User: This nanobody is designed against RNA polymerase subunit sigma-70 from Enterococcaceae. How does it sit on its target?

Target sequence: MGKRLVQQAMNGDSEALEIVLKENYQQLYKTAYLYVKNEADALDIVQEAIIKILKKLDTLTYPEYFTTWAVRIVIYSSLDFIKKNGKQFSVLEEQVIEPEKQLSREECLDIYDAIARLPKHLQEITILHYFCGKKLKEISEVMHEPLGTTKYKLYEARLKLRNYLEEDDQ

Starting nanobody: QWQLVESGGGLVQAGGSLRLSCTASGFALSDFITGWYRQTAGNEREWVAFIILRRFLVYADSVKGRFTISRDNAKNTVYLQMNSLKPEDTAVYYCAARSLETSRISWGQGTPVTVSS

Co-folded model of the target and the binder:
Amino acid sequence: MGKRLVQQAMNGDSEALEIVLKENYQQLYKTAYLYVKNEADALDIVQEAIIKILKKLDTLTYPEYFTTWAVRIVIYSSLDFIKKNGKQFSVLEEQVIEPEKQLSREECLDIYDAIARLPKHLQEITILHYFCGKKLKEISEVMHEPLGTTKYKLYEARLKLRNYLEEDDQ
Amino acid sequence: QWQLVESGGGLVQAGGSLRLSCTASGFALSDFITGWYRQTAGNEREWVAFIILRRFLVYADSVKGRFTISRDNAKNTVYLQMNSLKPEDTAVYYCAARSLETSRISWGQGTPVTVSS
Repeated sequence: MGKRLVQQAMNGDSEALEIVLKENYQQLYKTAYLYVKNEADALDIVQEAIIKILKKLDTLTYPEYFTTWAVRIVIYSSLDFIKKNGKQFSVLEEQVIEPEKQLSREECLDIYDAIARLPKHLQEITILHYFCGKKLKEISEVMHEPLGTTKYKLYEARLKLRNYLEEDDQ
Repeated sequence: QWQLVESGGGLVQAGGSLRLSCTASGFALSDFITGWYRQTAGNEREWVAFIILRRFLVYADSVKGRFTISRDNAKNTVYLQMNSLKPEDTAVYYCAARSLETSRISWGQGTPVTVSS
């Protein structure tokens, strides 16, 4: 819970902002770590992302989207870090990933919780697909694996996510 | 001139305590993510503890429960209280400040800490 705290932070309350960041820190760090798998690099990425969050918080439309919005900032920062250090995603692909408006509040929170429960080898593909909007071919290039492997991993991830997210669908 | 000056290092017995200080001049530490790194001979500099904003404290697992970071904004000084010191804590300790505006890191020159058994 933190909707009131996020709203207070959006209104310029620096103490509320600090609490919101503290409550989300481990999630942001874990997200960065999925990309770089290095503690020092993940810390650097998260500090960069926190700076971006501080600068961009007034662009957030709905306080309940803070966590998903902040995670996307970490994903952007992680992808930028990887490019800067000589690893390339597809040369032709743009990484402009905007805060998504496609998902309802419930869907954003549920999907993130489900992704955190995935086996680690599936989390990266799932983040790239659902949060970064990457196509399977682009993902296979980023992961340095055959397209068929990427397709199978995403299929397995969807199956596990469906089980974790099952509500009315059973 | 922007400077970070560490002090408080030295030789201490295992189980002992030291308090490191880092004073900034030319800029306000409250506008920075501030903290401490350390480096042993032949190894990469590793992070130890940070203050994000005012009271959001982050510690490396290896020092959690033994080290306490704090900041006195009136003195423009960040502290590292190191208790229950181990020989493994022997390193050169560096103060670091990351600008909230530019994301650039400023480093101190380092203060050596030696923990003898």

Reply: It lies across a helical surface. With each chain numbered sequentially, not by an antibody scheme, CDR2 supplies much of the nonpolar contact: its Phe50, Ile52, Leu53 and Phe56 meet target residues including Leu43, Ile50, Leu54 and Tyr25, respectively. CDR3 adds polar contacts through Arg98, Glu101 and Ser103. All structures and changes in binding described here come from computation, not measurement.

User: What does Leu100Asn do in the nanobody's CDR3?

Reply: It is predicted to be deleterious. Leu100 grazes the target's Ile51, Leu54 and Lys55, and asparagine no longer reaches Leu54. A polar amide probably suits this largely nonpolar patch poorly. The binder's Asp61 also ends up near the target's like-charged Glu39. The starting design remains the current lead.

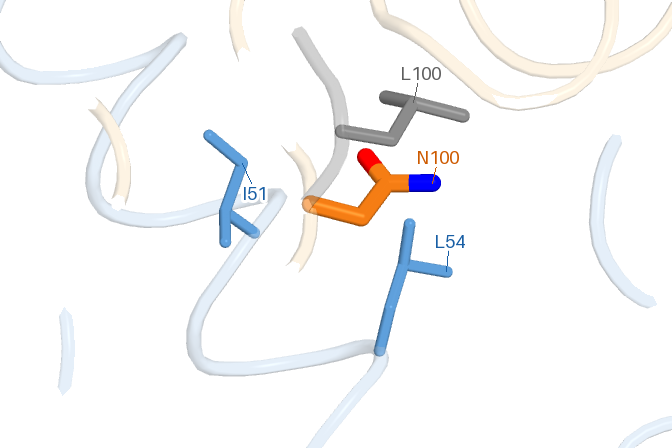
Leu100Asn, with the old side chain in gray, the new one in orange, and target residues Ile51 and Leu54 in blue. In every panel, a dashed line is a polar contact in that particular model; some don't hold up in repeat predictions, and the text doesn't count them.

User: What about Leu53Asn together with Glu101Asp?

Reply: The pair is expected to hurt badly. In the lead, Leu53 rests against the target's Leu17, Glu18 and Leu54, while the backbone of Glu101 hydrogen-bonds to target Lys55. The mutant cannot be placed reliably. Lost hydrophobic packing is a plausible cause, but the two mutations cannot be judged separately.

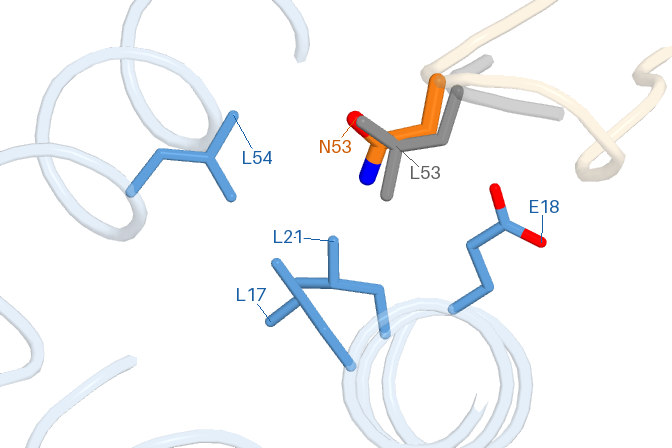
Leu53Asn beside target Leu17, Glu18, Leu21 and Leu54.

User: How does Arg98Leu fare?

Reply: The calculation strongly disfavors it. Arg98 forms a salt bridge with target Asp44, hydrogen-bonds to Gln47, and lies along Gln47 and Ile51. Leucine can supply neither polar interaction, which may be why no dependable binding mode emerges.

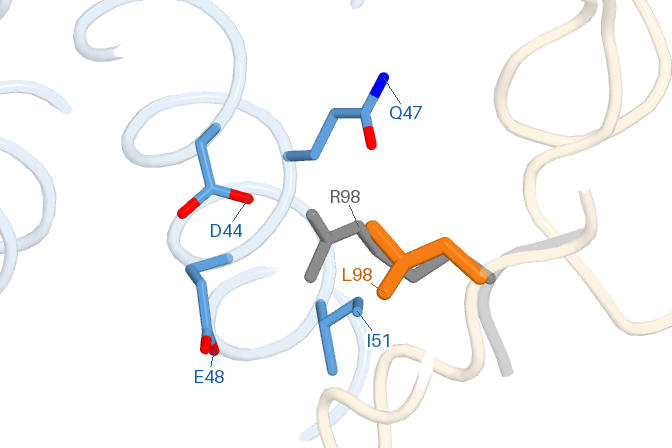
Arg98Leu laid onto the earlier design's pose, with target Asp44, Gln47, Glu48 and Ile51.

User: And Phe56Leu, in CDR2?

Reply: This one is predicted to be neutral. Leucine meets the same target residues as phenylalanine, Leu21, Lys22 and Tyr25, suggesting that an aromatic ring is dispensable here. Binder Trp47 gains contact with target Glu39, and binder Ile52 with Tyr25, without a net benefit. The lead keeps Phe56.

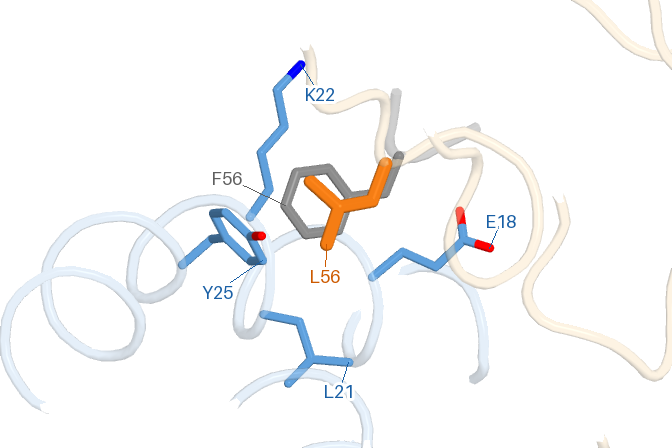
Phe56Leu among target Glu18, Leu21, Lys22 and Tyr25.

User: What happens with Arg98Thr?

Reply: It is expected to reduce affinity sharply, and the modelled complex is too uncertain to interpret. Threonine can form hydrogen bonds, but it is uncharged and probably too short to replace arginine's links to target Asp44 and Gln47.

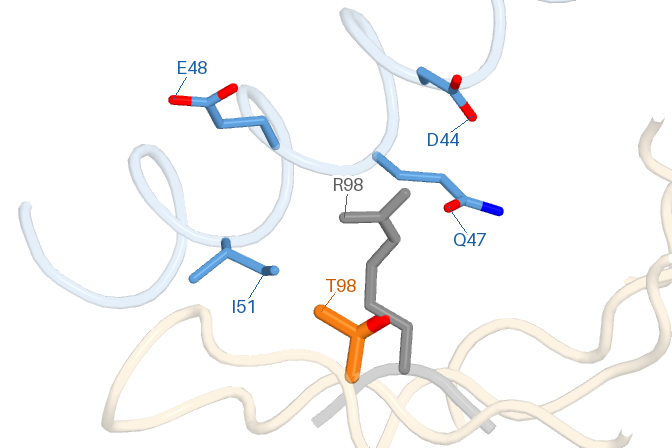
Arg98Thr with target Asp44, Gln47, Glu48 and Ile51.

User: Suppose Phe56Met is combined with Arg98Lys?

Reply: That mutant is predicted to be harmful. Methionine retains the contacts with target Leu21, Lys22 and Tyr25. Lysine still hydrogen-bonds to target Gln47 and touches Ile51, but it loses the packing against Gln47, and its salt bridge moves from Asp44 to Glu48. Positive charge may replace only part of what arginine does, though this pair alone cannot establish that.

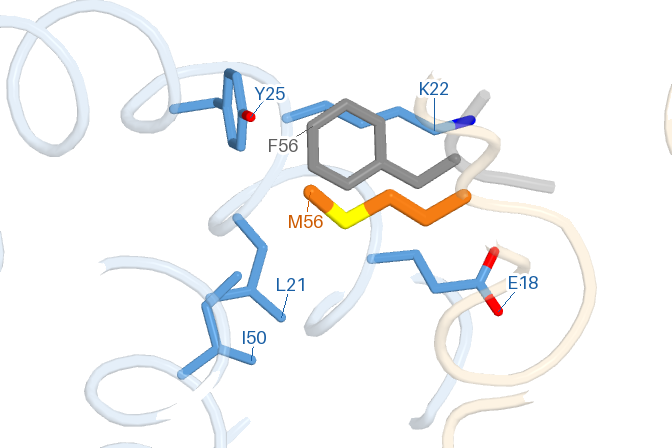
Phe56Met near target Glu18, Leu21, Lys22, Tyr25 and Ile50.

User: What is the prediction for Arg98Asn?

Reply: It is predicted to be highly deleterious, leaving no trustworthy bound arrangement. A short, neutral amide cannot form the salt bridge to target Asp44, so polarity alone seems insufficient at this position.

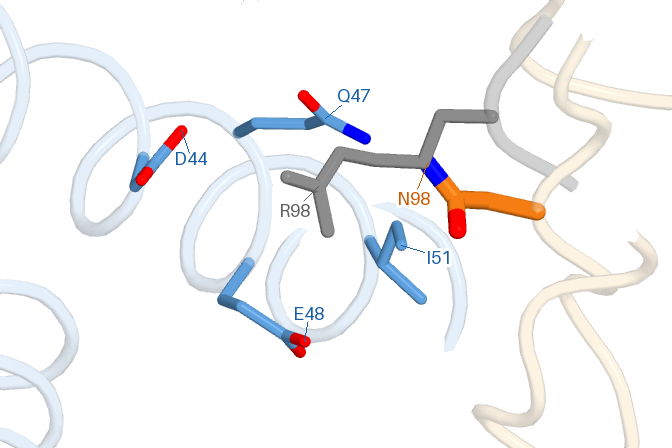
Arg98Asn alongside target Asp44, Gln47, Glu48 and Ile51.

User: And Arg55Asn with Arg98Gln?

Reply: Together they are heavily disfavored by the calculation. In the lead, Arg55 in CDR2 bonds through its backbone to target Glu18, and Arg98 pairs with target Asp44. The mutant's contacts cannot be read with confidence. Removing positive charge beside both acidic patches may be responsible, and the other uncharged replacements at 98 suggest that glutamine could account for much of the effect.

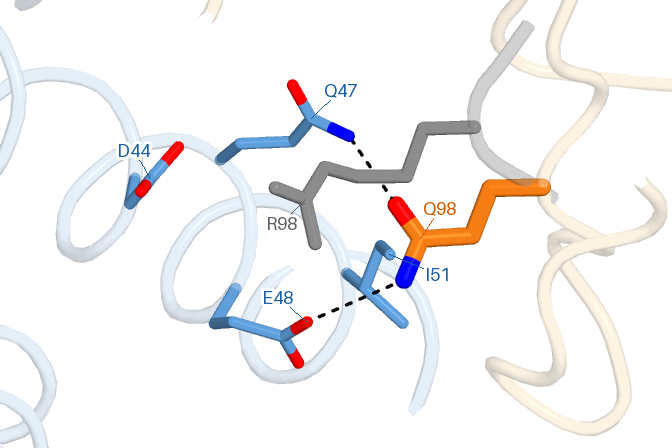
Arg98Gln with target Asp44, Gln47, Glu48 and Ile51.

User: What does Arg55Val do by itself?

Reply: It is expected to hurt. The backbone hydrogen bond to target Glu18 survives. Elsewhere, binder Arg54 gains bonds to target Ser14 and Glu18, while binder Ser103 loses its bond to target Glu48. These shifts offer no clear explanation, although a positive side chain may be preferable near the target's Glu15 and Glu18.

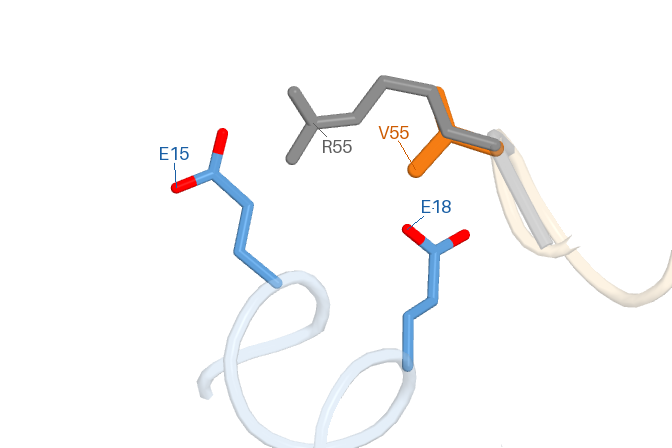
Arg55Val next to target Glu15 and Glu18.

User: How about Phe50Trp plus Ser103Thr?

Reply: The combination is expected to reduce affinity. The larger ring at 50 leaves target Leu43 for Gln47 and Ile50, and threonine at 103 trades the hydrogen bond with target Glu48 for contact with Ile51. Either exchange could be the costly one.

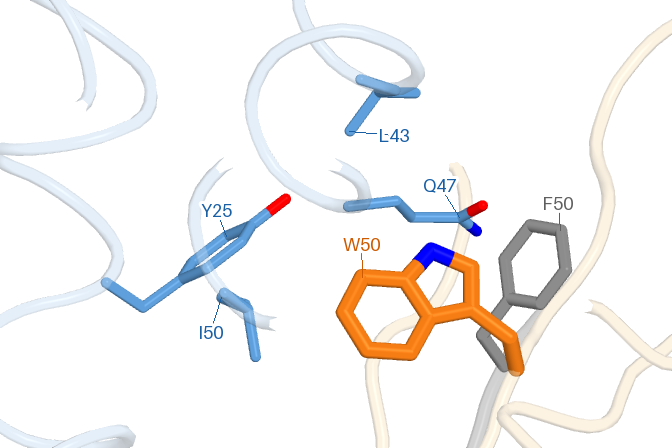
Phe50Trp amid target Tyr25, Leu43, Gln47 and Ile50.

User: What comes of Leu100Tyr?

Reply: It is predicted to be beneficial. Where leucine only skims the target's Ile51, Leu54 and Lys55, tyrosine settles against Leu54. Its larger ring probably reaches nonpolar surface that leucine and asparagine cannot cover well. This mutant becomes the current lead.

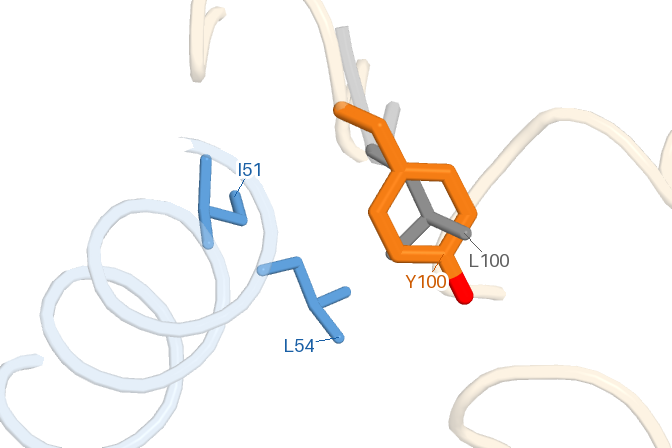
Leu100Tyr beside target Ile51 and Leu54.

User: From that lead, what do Arg54Gln and Tyr100Asn do?

Reply: They are predicted to be very harmful. The lead has a backbone hydrogen bond from Arg54 in CDR2 to target Glu18, and Tyr100 against target Leu54, whereas the mutant finds no convincing placement. Losing the ring likely matters, given the earlier asparagine result, but the mutation at 54 may contribute too.

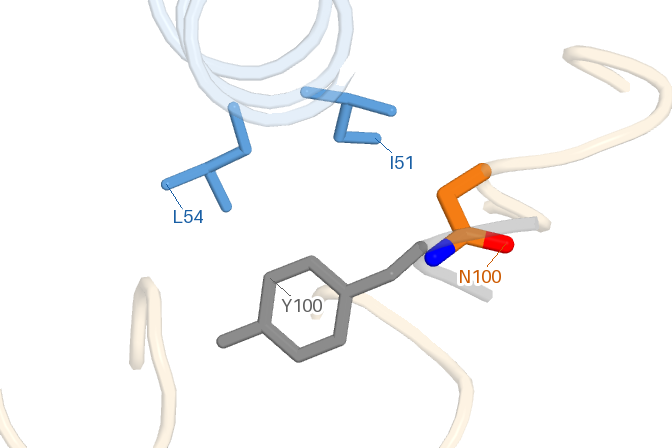
Tyr100Asn with target Ile51 and Leu54.

User: And Tyr59Asp with Glu101Pro?

Reply: The calculation disfavors this pair. Tyr59 in CDR2 brushes target Glu39, while aspartate makes no lasting contact and might be repelled by that glutamate. Proline at 101 keeps the backbone bond to target Lys55 but could constrain CDR3. The contacts do not settle which matters more.

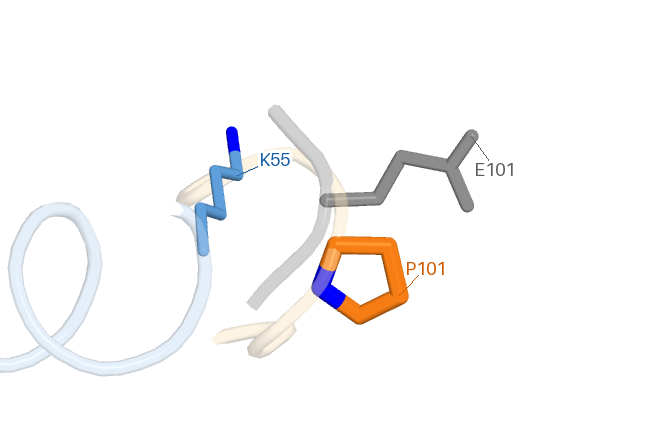
Glu101Pro near target Lys55.

User: What about Arg54Pro with Ile105Leu?

Reply: These are expected to enhance affinity. The local contacts hardly explain why: proline gives up the backbone bond to target Glu18, and residue 105 in CDR3 only grazes target Asp44 before and after. In the framework, however, the binder's Glu44 gains a hydrogen bond to target Asn38, and its Trp47 bonds to and rests on target Tyr29, while in CDR2 Leu53 loses target Leu17. The nanobody may be seated a little differently. Neither mutation can be credited alone, and both pass into the current lead.

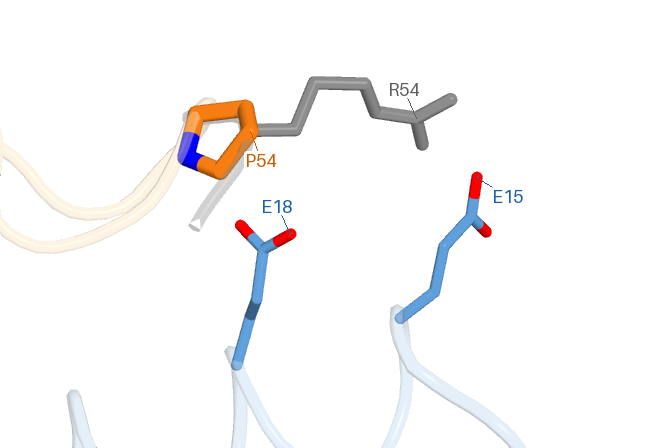
Arg54Pro beside target Glu15 and Glu18.

User: How does Phe56Met alone behave in this background?

Reply: It is predicted to be harmless, with no gain either. Methionine holds on to target Leu21, Lys22 and Tyr25, though not Ile50, which phenylalanine reaches in this lead. As with leucine, a sizeable nonpolar side chain appears sufficient. Phe56 stays.

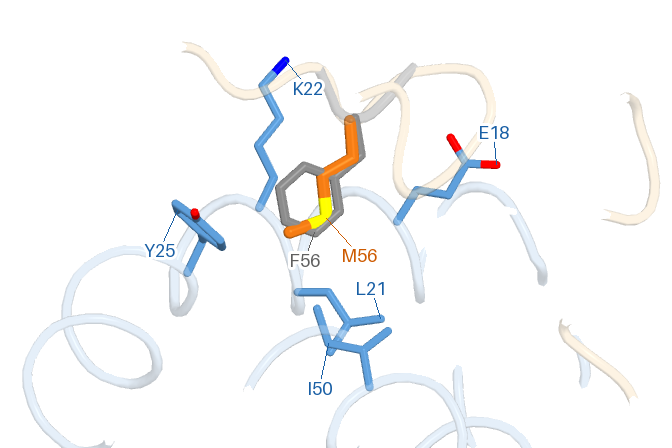
Phe56Met among target Glu18, Leu21, Lys22, Tyr25 and Ile50.

User: What of Ile52Tyr combined with Arg55Leu?

Reply: This mutant is predicted to be deleterious. Tyrosine keeps the contact with target Ile50, adds Tyr25 and Gln47, and hydrogen-bonds to Tyr25. Leucine at 55 preserves the contacts with target Glu18 but loses the salt bridge that Arg55 now makes with target Glu15. Binder Trp47 also loses its bond to the backbone of target Glu39. Those losses may outweigh the gains, or tyrosine may crowd its site.

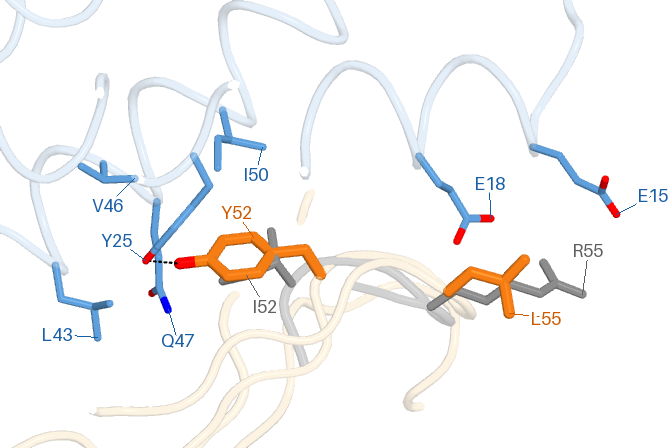
Ile52Tyr and Arg55Leu with target Glu15, Glu18, Tyr25, Gln47 and Ile50.

User: What does Leu53Gln do?

Reply: It is expected to reduce affinity greatly. Glutamine still lies against target Glu18 but loses Leu54. Nearby, binder Arg55 loses its backbone bond to Glu18, and binder Phe56 parts from target Ile50. Leucine therefore seems to be a hydrophobic anchor that positions its CDR2 neighbors, consistent with the earlier pair containing Leu53Asn.

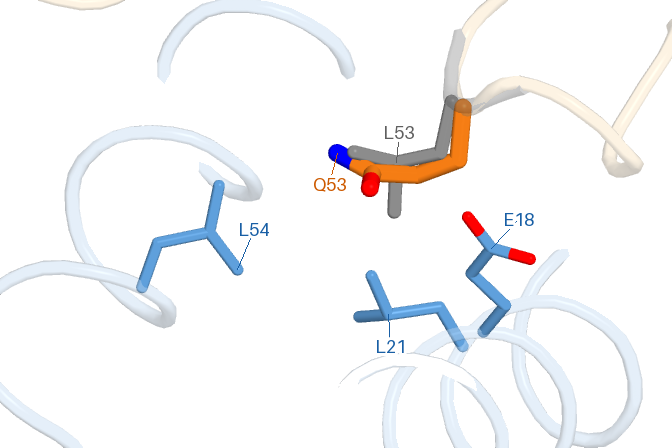
Leu53Gln near target Glu18, Leu21 and Leu54.

User: And Ser103Trp?

Reply: It is strongly disfavored by the calculation. In this lead, serine makes only light contact with target Glu48 and Ile51, while tryptophan presses against both. Added contact does not explain the result, but the bulky ring may intrude where binder Arg98 meets the same helix.

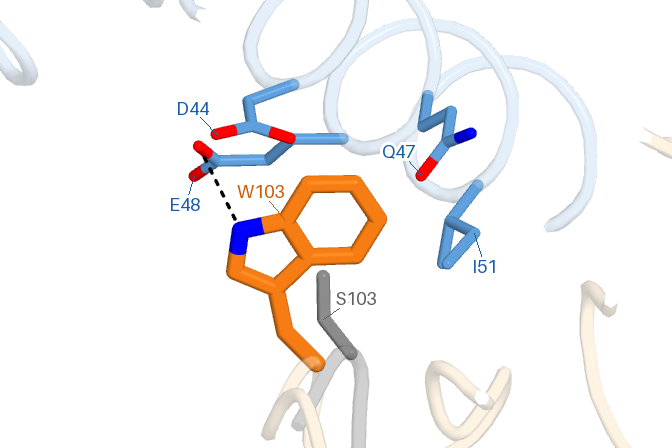
Ser103Trp with target Asp44, Gln47, Glu48 and Ile51.

User: Which design ranks highest overall?

Reply: The one carrying Arg54Pro, Leu100Tyr and Ile105Leu. The calculation favors it far above the start and models its interface with confidence.

Its sequence: QWQLVESGGGLVQAGGSLRLSCTASGFALSDFITGWYRQTAGNEREWVAFIILPRFLVYADSVKGRFTISRDNAKNTVYLQMNSLKPEDTAVYYCAARSYETSRLSWGQGTPVTVSS

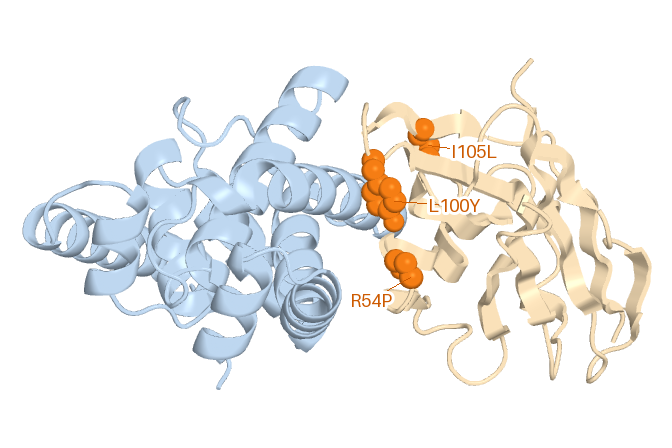
The whole final complex, with the target pale blue, the binder pale orange, and side chains that differ from the start as orange spheres.

User: What does this target want from a binder?

Reply: The predictions favor hydrophobic packing flanked by positive charges that face acidic residues. The clearest preferences are arginine at binder position 98, which in the top design engages target Asp44, Gln47, Glu48 and Ile51, and leucine at 53, against target Glu18 and Leu54. Tyrosine at 100 also covers Leu54, and arginine at 55 pairs with target Glu15. Position 56 accepts phenylalanine, leucine or methionine against target Leu21, Lys22 and Tyr25. The binder's Trp47, Phe50 and Ile52 extend the packing, and its Pro54 and Leu105 are favored as a pair.

The predictions argue against uncharged residues at 98, polar amides at 53 or 100, valine at 55 and tryptophan at 103. A larger side chain that touches more of the target is not necessarily favored, so its size and chemistry should match the patch it faces.